User: The target is a Cupin 2 conserved barrel domain-containing protein from an unclassified Sphingomonas.

Target sequence: MTANETRPMAKMTFFRASSNADPGDDMMTIVGMEELDDAQRALLANDAKGAGVVQCLFRDPDPQGFSMVRAWAKSGFMLPRHSHSADCLYYVLAGEMHMGSVVLRAGDGVYVPRDNVYTFTAGPEGMEMLEFRNAASFDMRLRDNDAAHWGRIMESAERHRARWPDELPPSLRG

Starting binder sequence: LTENERKRERRDARMDLKVLQYNIQDFLKKNPGASEEEVEALYKKSDEKEKEVEELVKKLDAMDAAAA

Predicted starting complex, target first:
């Protein structure tokens, strides 16, 4: 073994919440949009912008390196069923993450291995969370064309959309 | 525009283009009887949007280079 296998020593890197870094369009690639209808595509493009706030806290220049995102999902925001090409750790900072009958609150979390299909819903006050992944570039692969689940997503968005523009994060509500 | 705002604009513009292109593909699949004029109009709309996005991205890339 000899040549050092392409792992140059990384430098210590500080990151600040105040940087408010946008992840751009090369961190997460949505796959499977061709299987959606127009309303489902519009929900992904438009309601995510209104109900999901994402800040990239750290992203390794190596696509196989570590990444960390801070996210705020507003009240009742519900994801389609999907998987990622990276392992995911979620850590709840405030509010509630609902996964079926399981409710996760500040200090709780969940590990979702790559390629596992899952979804979650933000609770009635929304949720704030950290997302850790063992990849700096990965997919969001839409899985399972479950019409009933998409119906629930759309119903929840219709119920909550009007309040999202003025909604405060759970941590600021006192 | 800040660097973060430029990244967001690229992402949003590319996503909007992708949505338009998938909607056109889906419409044509579901409407095989659409006229040649209708089909050409849809492709023209896609081409115009793609050109707009390319021009926006080039402008944002130039701003990135100037800020470096």
């Amino acid at each position: 073994m000899t040549a050092n296998e392409t792992r140059p020593m990384a430098k210590m890197t500080f990151f600040r919440a105040s940087s408010n870094a946008d992840p751009g369009d090369d961190m997460m690639t949505i796959v499977g949009m061709e299987e959606l209808d127009d309303a489902q595509r519009a929900l992904l493009a438009n309601d995510a912008k209104g109900a999901g706030v994402v800040q990239c806290l750290f992203r390794d220049p190596d696509p196989q390196g570590f990444s960390m995102v801070r996210a705020w999902a507003k009240s009742g925001f519900m994801l389609p069923r999907h998987s990622h090409s990276a392992d995911c750790l979620y850590y709840v900072l405030a509010g509630e993450m609902h996964m079926g009958s399981v409710v996760l609150r500040a200090g709780d979390g969940v590990y979702v291995p790559r390629d596992n299909v899952y979804t979650f819903t933000a609770g009635p006050e929304g949720m704030e969370m950290l997302e850790f992944r063992n990849a700096a570039s990965f997919d969001m692969r839409l899985r399972d064309n479950d019409a009933a689940h998409w119906g629930r997503i759309m119903e929840s968005a219709e119920r909550h959309r009007a309040r999202w523009p003025d909604e405060l994060p759970p941590s600021l509500r006192g | 525009l800040t660097e973060n705002e430029r990244k967001r604009e690229r992402r949003d513009a590319r996503m909007d283009l992708k949505v338009l292109q998938y909607n056109i593909q889906d419409f044509l699949k579901k409407n095989p009887g659409a006229s040649e004029e209708e089909v050409e109009a849809l492709y023209k709309k896609s081409d115009e949007k793609e050109k707009e996005v390319e021009e926006l991205v080039k402008k944002l890339d130039a701003m990135d280079a100037a800020a470096a």

Advisor: All structures and effects on binding here are model predictions, with no assay behind them.

User: Where does the binder edit pair M15I/Y22S land relative to the starting design, our first template?

Advisor: Far below it in the predictions. In the binder's first helix, Met15 rests against target Met33 and Ala45, and Tyr22 against target Met33, Glu34 and Arg41. The variant has no reliable bound structure. Stripping away the tyrosine ring or introducing branched isoleucine could each spoil the fit around Met33.

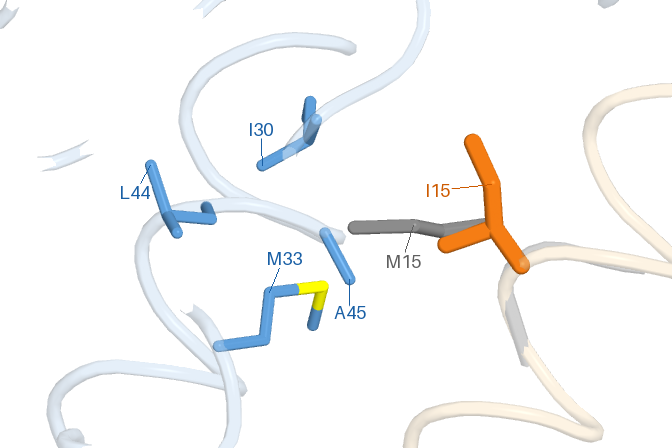
M15I overlaid on the template's pose, with the old side chain gray, the new one orange, and target Ile30, Met33, Leu44 and Ala45 blue. These views use one predicted model apiece and draw its polar contacts as dashes; the text follows the consensus of the predictions, so the two can differ.

User: Might K7R/D26S be expected to bind more poorly?

Advisor: No, it should bind far better, and it becomes the template. Binder Lys7 touches only target Asp22, whereas arginine also reaches Ala21 and hydrogen-bonds to the Asp22 backbone. Further along the helix, replacing Asp26 removes a negative charge close to target Asp38, and the serine hydrogen-bonds to target Arg41. Both changes look helpful, but their shares cannot be separated.

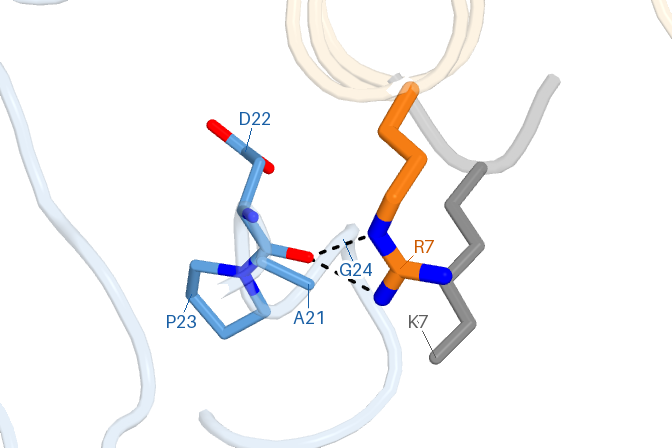
K7R beside target Ala21, Asp22, Pro23 and Gly24.

User: Is R7S better, worse or the same as the template?

Advisor: Much worse, by prediction, with no dependable pose. Serine is probably too short to reproduce arginine's contacts with target Ala21 and Asp22, and it brings no positive charge to this acidic loop.

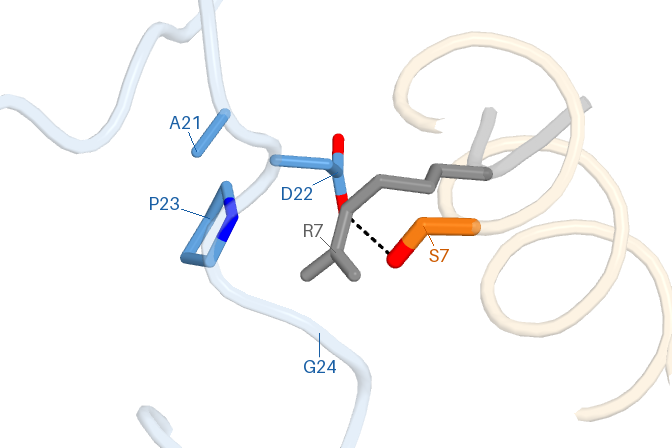
R7S beside target Ala21, Asp22, Pro23 and Gly24.

User: Classify M15W/N23E as affinity-enhancing, affinity-reducing or neutral.

Advisor: Strongly affinity-reducing in the model, which cannot place it confidently. In the template, Asn23 touches target Asp38 and hydrogen-bonds to Arg41, so glutamate may be repelled by Asp38. Tryptophan might also be too bulky for Met15's place against the target.

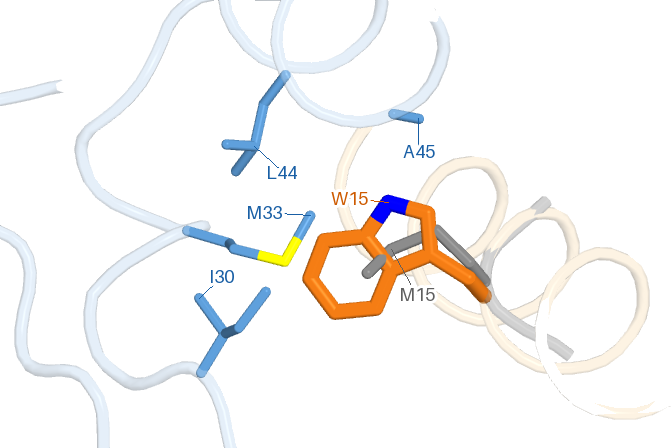
M15W overlaid on the template's pose near target Ile30, Met33, Leu44 and Ala45.

User: Does R7N/R14F do anything to binding?

Advisor: Yes, it is predicted to weaken it greatly, leaving the pose uncertain. Phenylalanine cannot replace binder Arg14's salt bridge with target Asp25, and asparagine lacks Arg7's reach. Losing two positive charges along one acidic loop is a plausible cause.

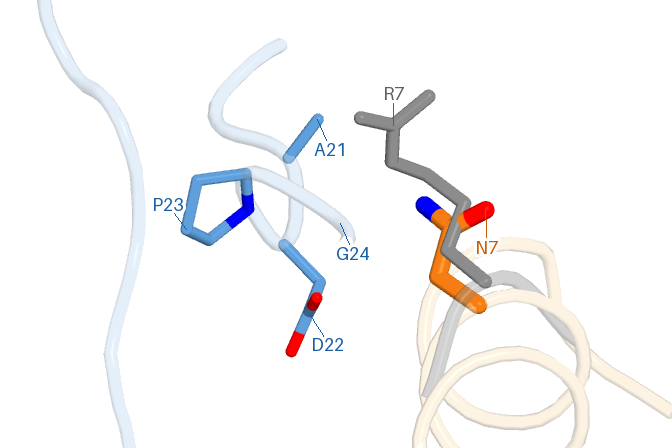
R7N overlaid on the template's pose near target Ala21, Asp22, Pro23 and Gly24.

User: What would you expect R7Q/R8K to do to binding strength?

Advisor: Probably weaken it severely; no convincing complex emerges. Binder Arg8 only grazes target Asp22 and Val53, and lysine keeps its charge. Suspicion therefore falls more on neutral glutamine replacing Arg7, though the pair cannot establish that.

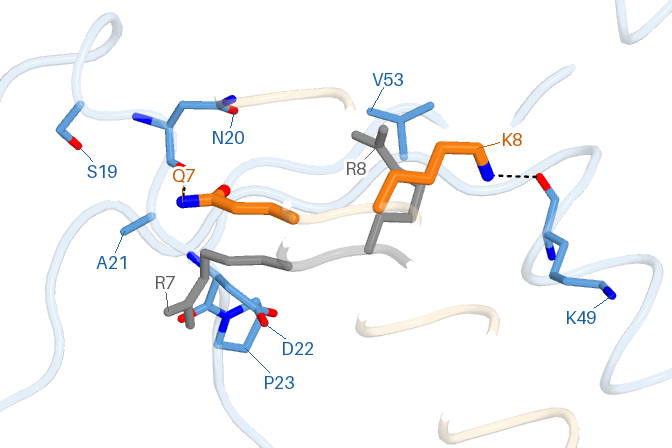
R7Q/R8K with target Ser19 through Pro23, Lys49 and Val53.

User: Where does R7K/R14Y land relative to the template?

Advisor: Far below it, with no trustworthy predicted pose. Lysine keeps the charge at binder position 7, and the starting design docks with it there. That suggests losing Arg14's salt bridge to target Asp25 matters, perhaps compounded by losing Arg7's hydrogen bond.

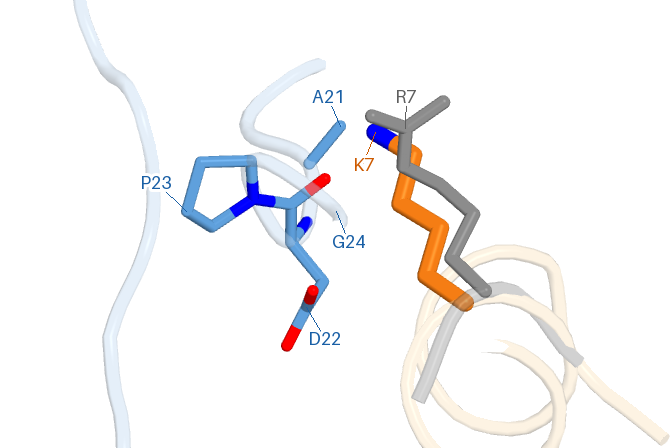
R7K overlaid on the template's pose near target Ala21, Asp22, Pro23 and Gly24.

User: Might Y22L be expected to bind more poorly?

Advisor: No, it should bind better, and it is the new template. Leucine keeps tyrosine's contacts with target Met33, Glu34 and Arg41 and adds a backbone hydrogen bond with Arg41. Binder Lys18 also gains a hydrogen bond to the backbone of target Ile30. A more compact hydrophobic side chain may let the helix settle more snugly.

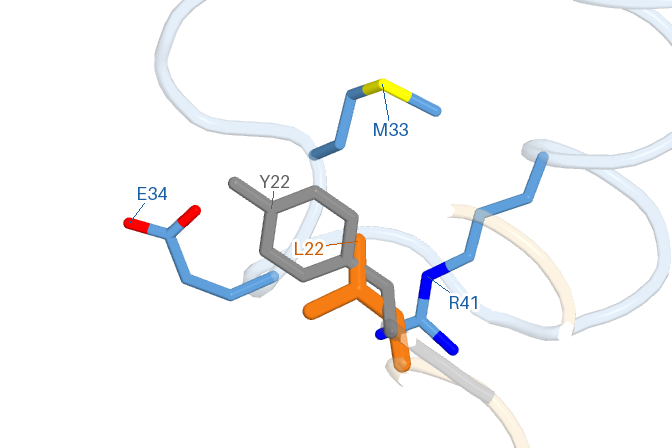
Y22L beside target Met33, Glu34 and Arg41.

User: Is N4E/R7N better, worse or the same?

Advisor: Far worse in the prediction, and its placement is unresolved. Binder Asn4 hydrogen-bonds to the backbone of target Asn20 and Asp22, and Arg7 lies against Asp22. Adding a negative charge while removing a positive one probably makes this end of the helix a poor match for that aspartate.

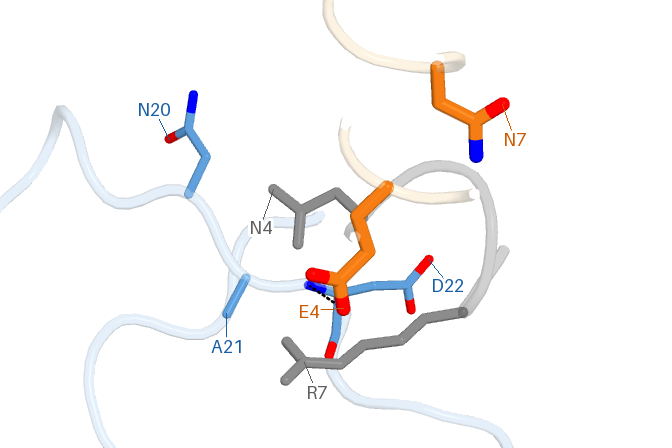
N4E/R7N beside target Asn20, Ala21 and Asp22.

User: How would you classify D16E/V19M for affinity?

Advisor: As strongly affinity-reducing, by prediction. Binder Asp16 forms a salt bridge with target Lys49, but glutamate makes no lasting contact, and binder Asp12 picks up a bridge instead. Met19 keeps valine's contact with target Arg41 and extends to Met33 and Ala45, while binder Met15 loses Ala45. The longer side chain may crowd its neighbour, though either edit could be responsible.

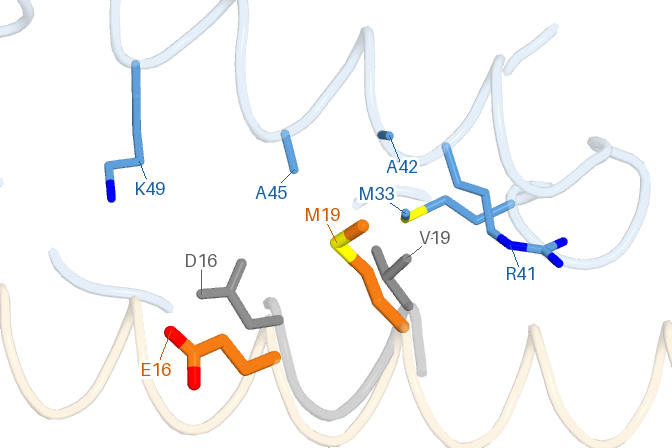
D16E/V19M with target Met33, Arg41, Ala42, Ala45 and Lys49.

User: Does M15F do anything to binding?

Advisor: Not really; it is predicted to be about neutral, so the template keeps Met15. Phenylalanine retains target Met33 and Ala45 and adds Ile30 and Leu44, while binder Asn4 stops packing against target Asp22. This hydrophobic patch appears to accept a ring, but wider contact brings no clear gain.

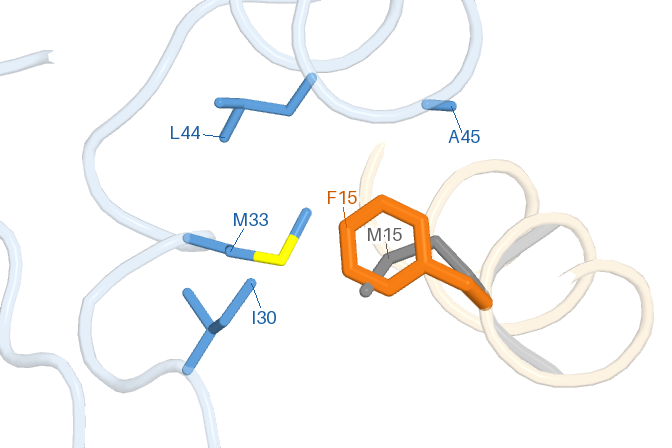
M15F beside target Ile30, Met33, Leu44 and Ala45.

User: What would you expect from R11H/V19D?

Advisor: Probably much weaker binding, with no credible docked structure. Binder Arg11 forms a salt bridge with target Asp22 and lies along Gly24 and Asp25; histidine is shorter and mostly uncharged. Aspartate at binder position 19 might pair with target Arg41, but it gives up valine's nonpolar packing and favors a helix less.

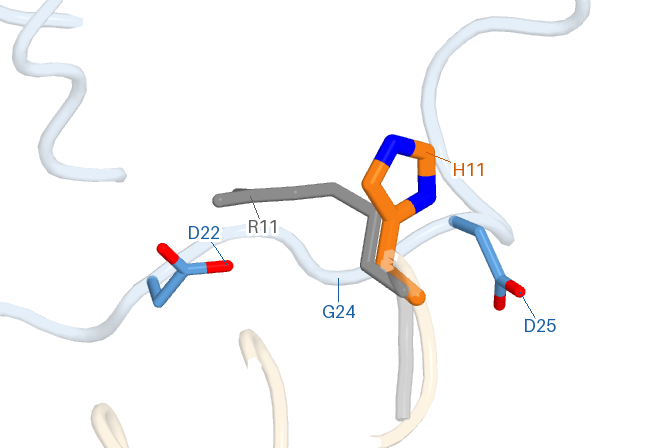
R11H overlaid on the template's pose near target Asp22, Gly24 and Asp25.

User: Where does N23R land relative to the template?

Advisor: Far below it, and the model finds no firm pose. Although arginine could attract target Asp38, it puts a long, positive side chain where asparagine hydrogen-bonds to target Arg41. Repulsion or crowding there is a likely explanation.

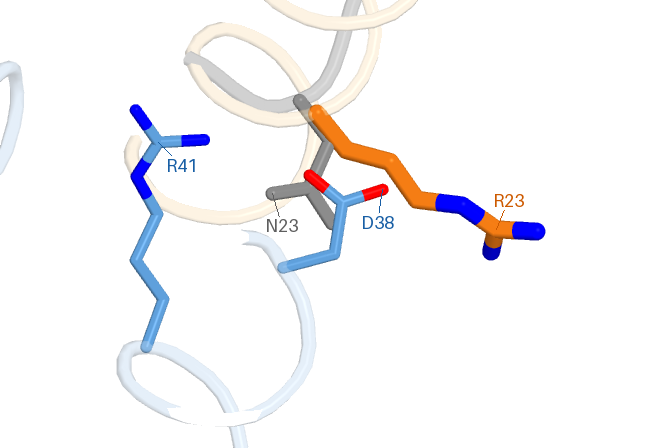
N23R overlaid on the template's pose near target Asp38 and Arg41.

User: Might N4S/E54D be expected to bind more poorly?

Advisor: No, it should bind better, and it takes over as template. Ser4 keeps the contact with target Ala21 and the hydrogen bond to the Asp22 backbone, but loses the bond to Asn20. Binder Arg8 now packs against Asp22. Position 54, in the binder's second helix, has no steady target contact with either residue. These contacts do not clearly explain the gain or assign it to one edit.

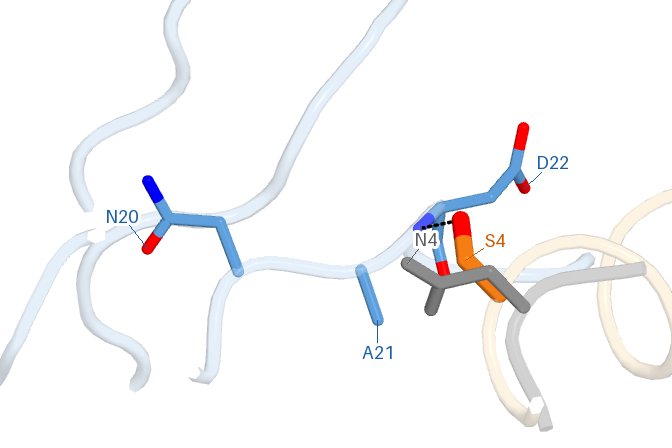
N4S beside target Asn20, Ala21 and Asp22.

User: Is M15Y/N23D better, worse or the same?

Advisor: Much worse, according to the model, with no reliable pose. Aspartate is about the size of Asn23 but brings a negative charge beside target Asp38. Since phenylalanine is tolerated at binder position 15, any harm from tyrosine may come from its hydroxyl meeting the hydrophobic patch around target Met33.

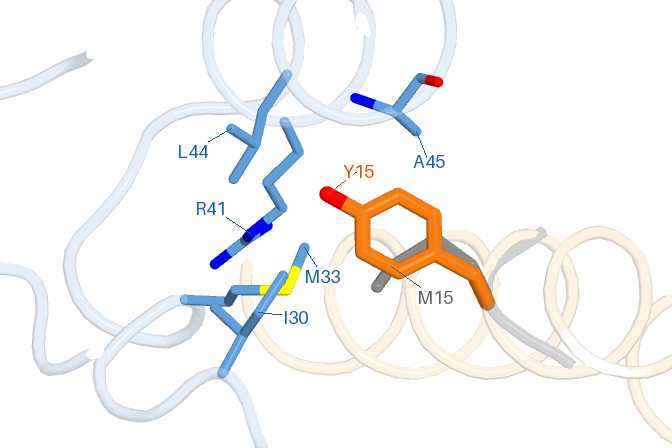
M15Y overlaid on the template's pose near target Ile30, Met33, Arg41, Leu44 and Ala45.

User: Which design is best overall, and what does this target want?

Advisor: The best carries N4S/K7R/Y22L/D26S/E54D. It is predicted to bind far better than the start, with a confidently modelled interface.

Final binder sequence: LTESERRRERRDARMDLKVLQLNIQSFLKKNPGASEEEVEALYKKSDEKEKEVDELVKKLDAMDAAAA

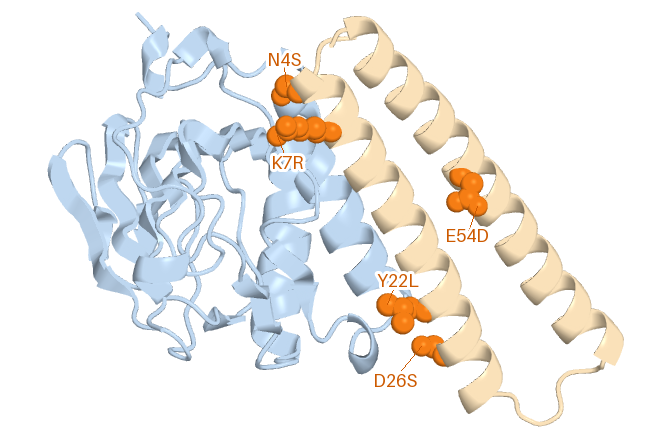
The final complex, with the target pale blue, the binder pale orange, and side chains that differ from the start as orange spheres.

The binder's first helix carries the interface. Facing the target's acidic loop, the predictions favor Arg11 and Arg14 for salt bridges to Asp22 and Asp25, with a small polar residue at binder position 4. They also favor keeping Arg7: every design replacing it fares far worse, although it is not among the final design's modelled contacts.

Against target Met33, Arg41 and Ala45, they favor hydrophobic binder residues: methionine or phenylalanine at 15, valine at 19 and leucine at 22. Binder Asp16 pairs with target Lys49, while neutral, polar Asn23 and Ser26 hydrogen-bond to target Arg41.

They argue against either charge at binder position 23, acidic side chains near target Asp38, and removing positive charge opposite the acidic loop. Much of this rests on paired edits, so the clearest individual evidence is for Arg7, Leu22, Asn23 and the tolerance of Phe15.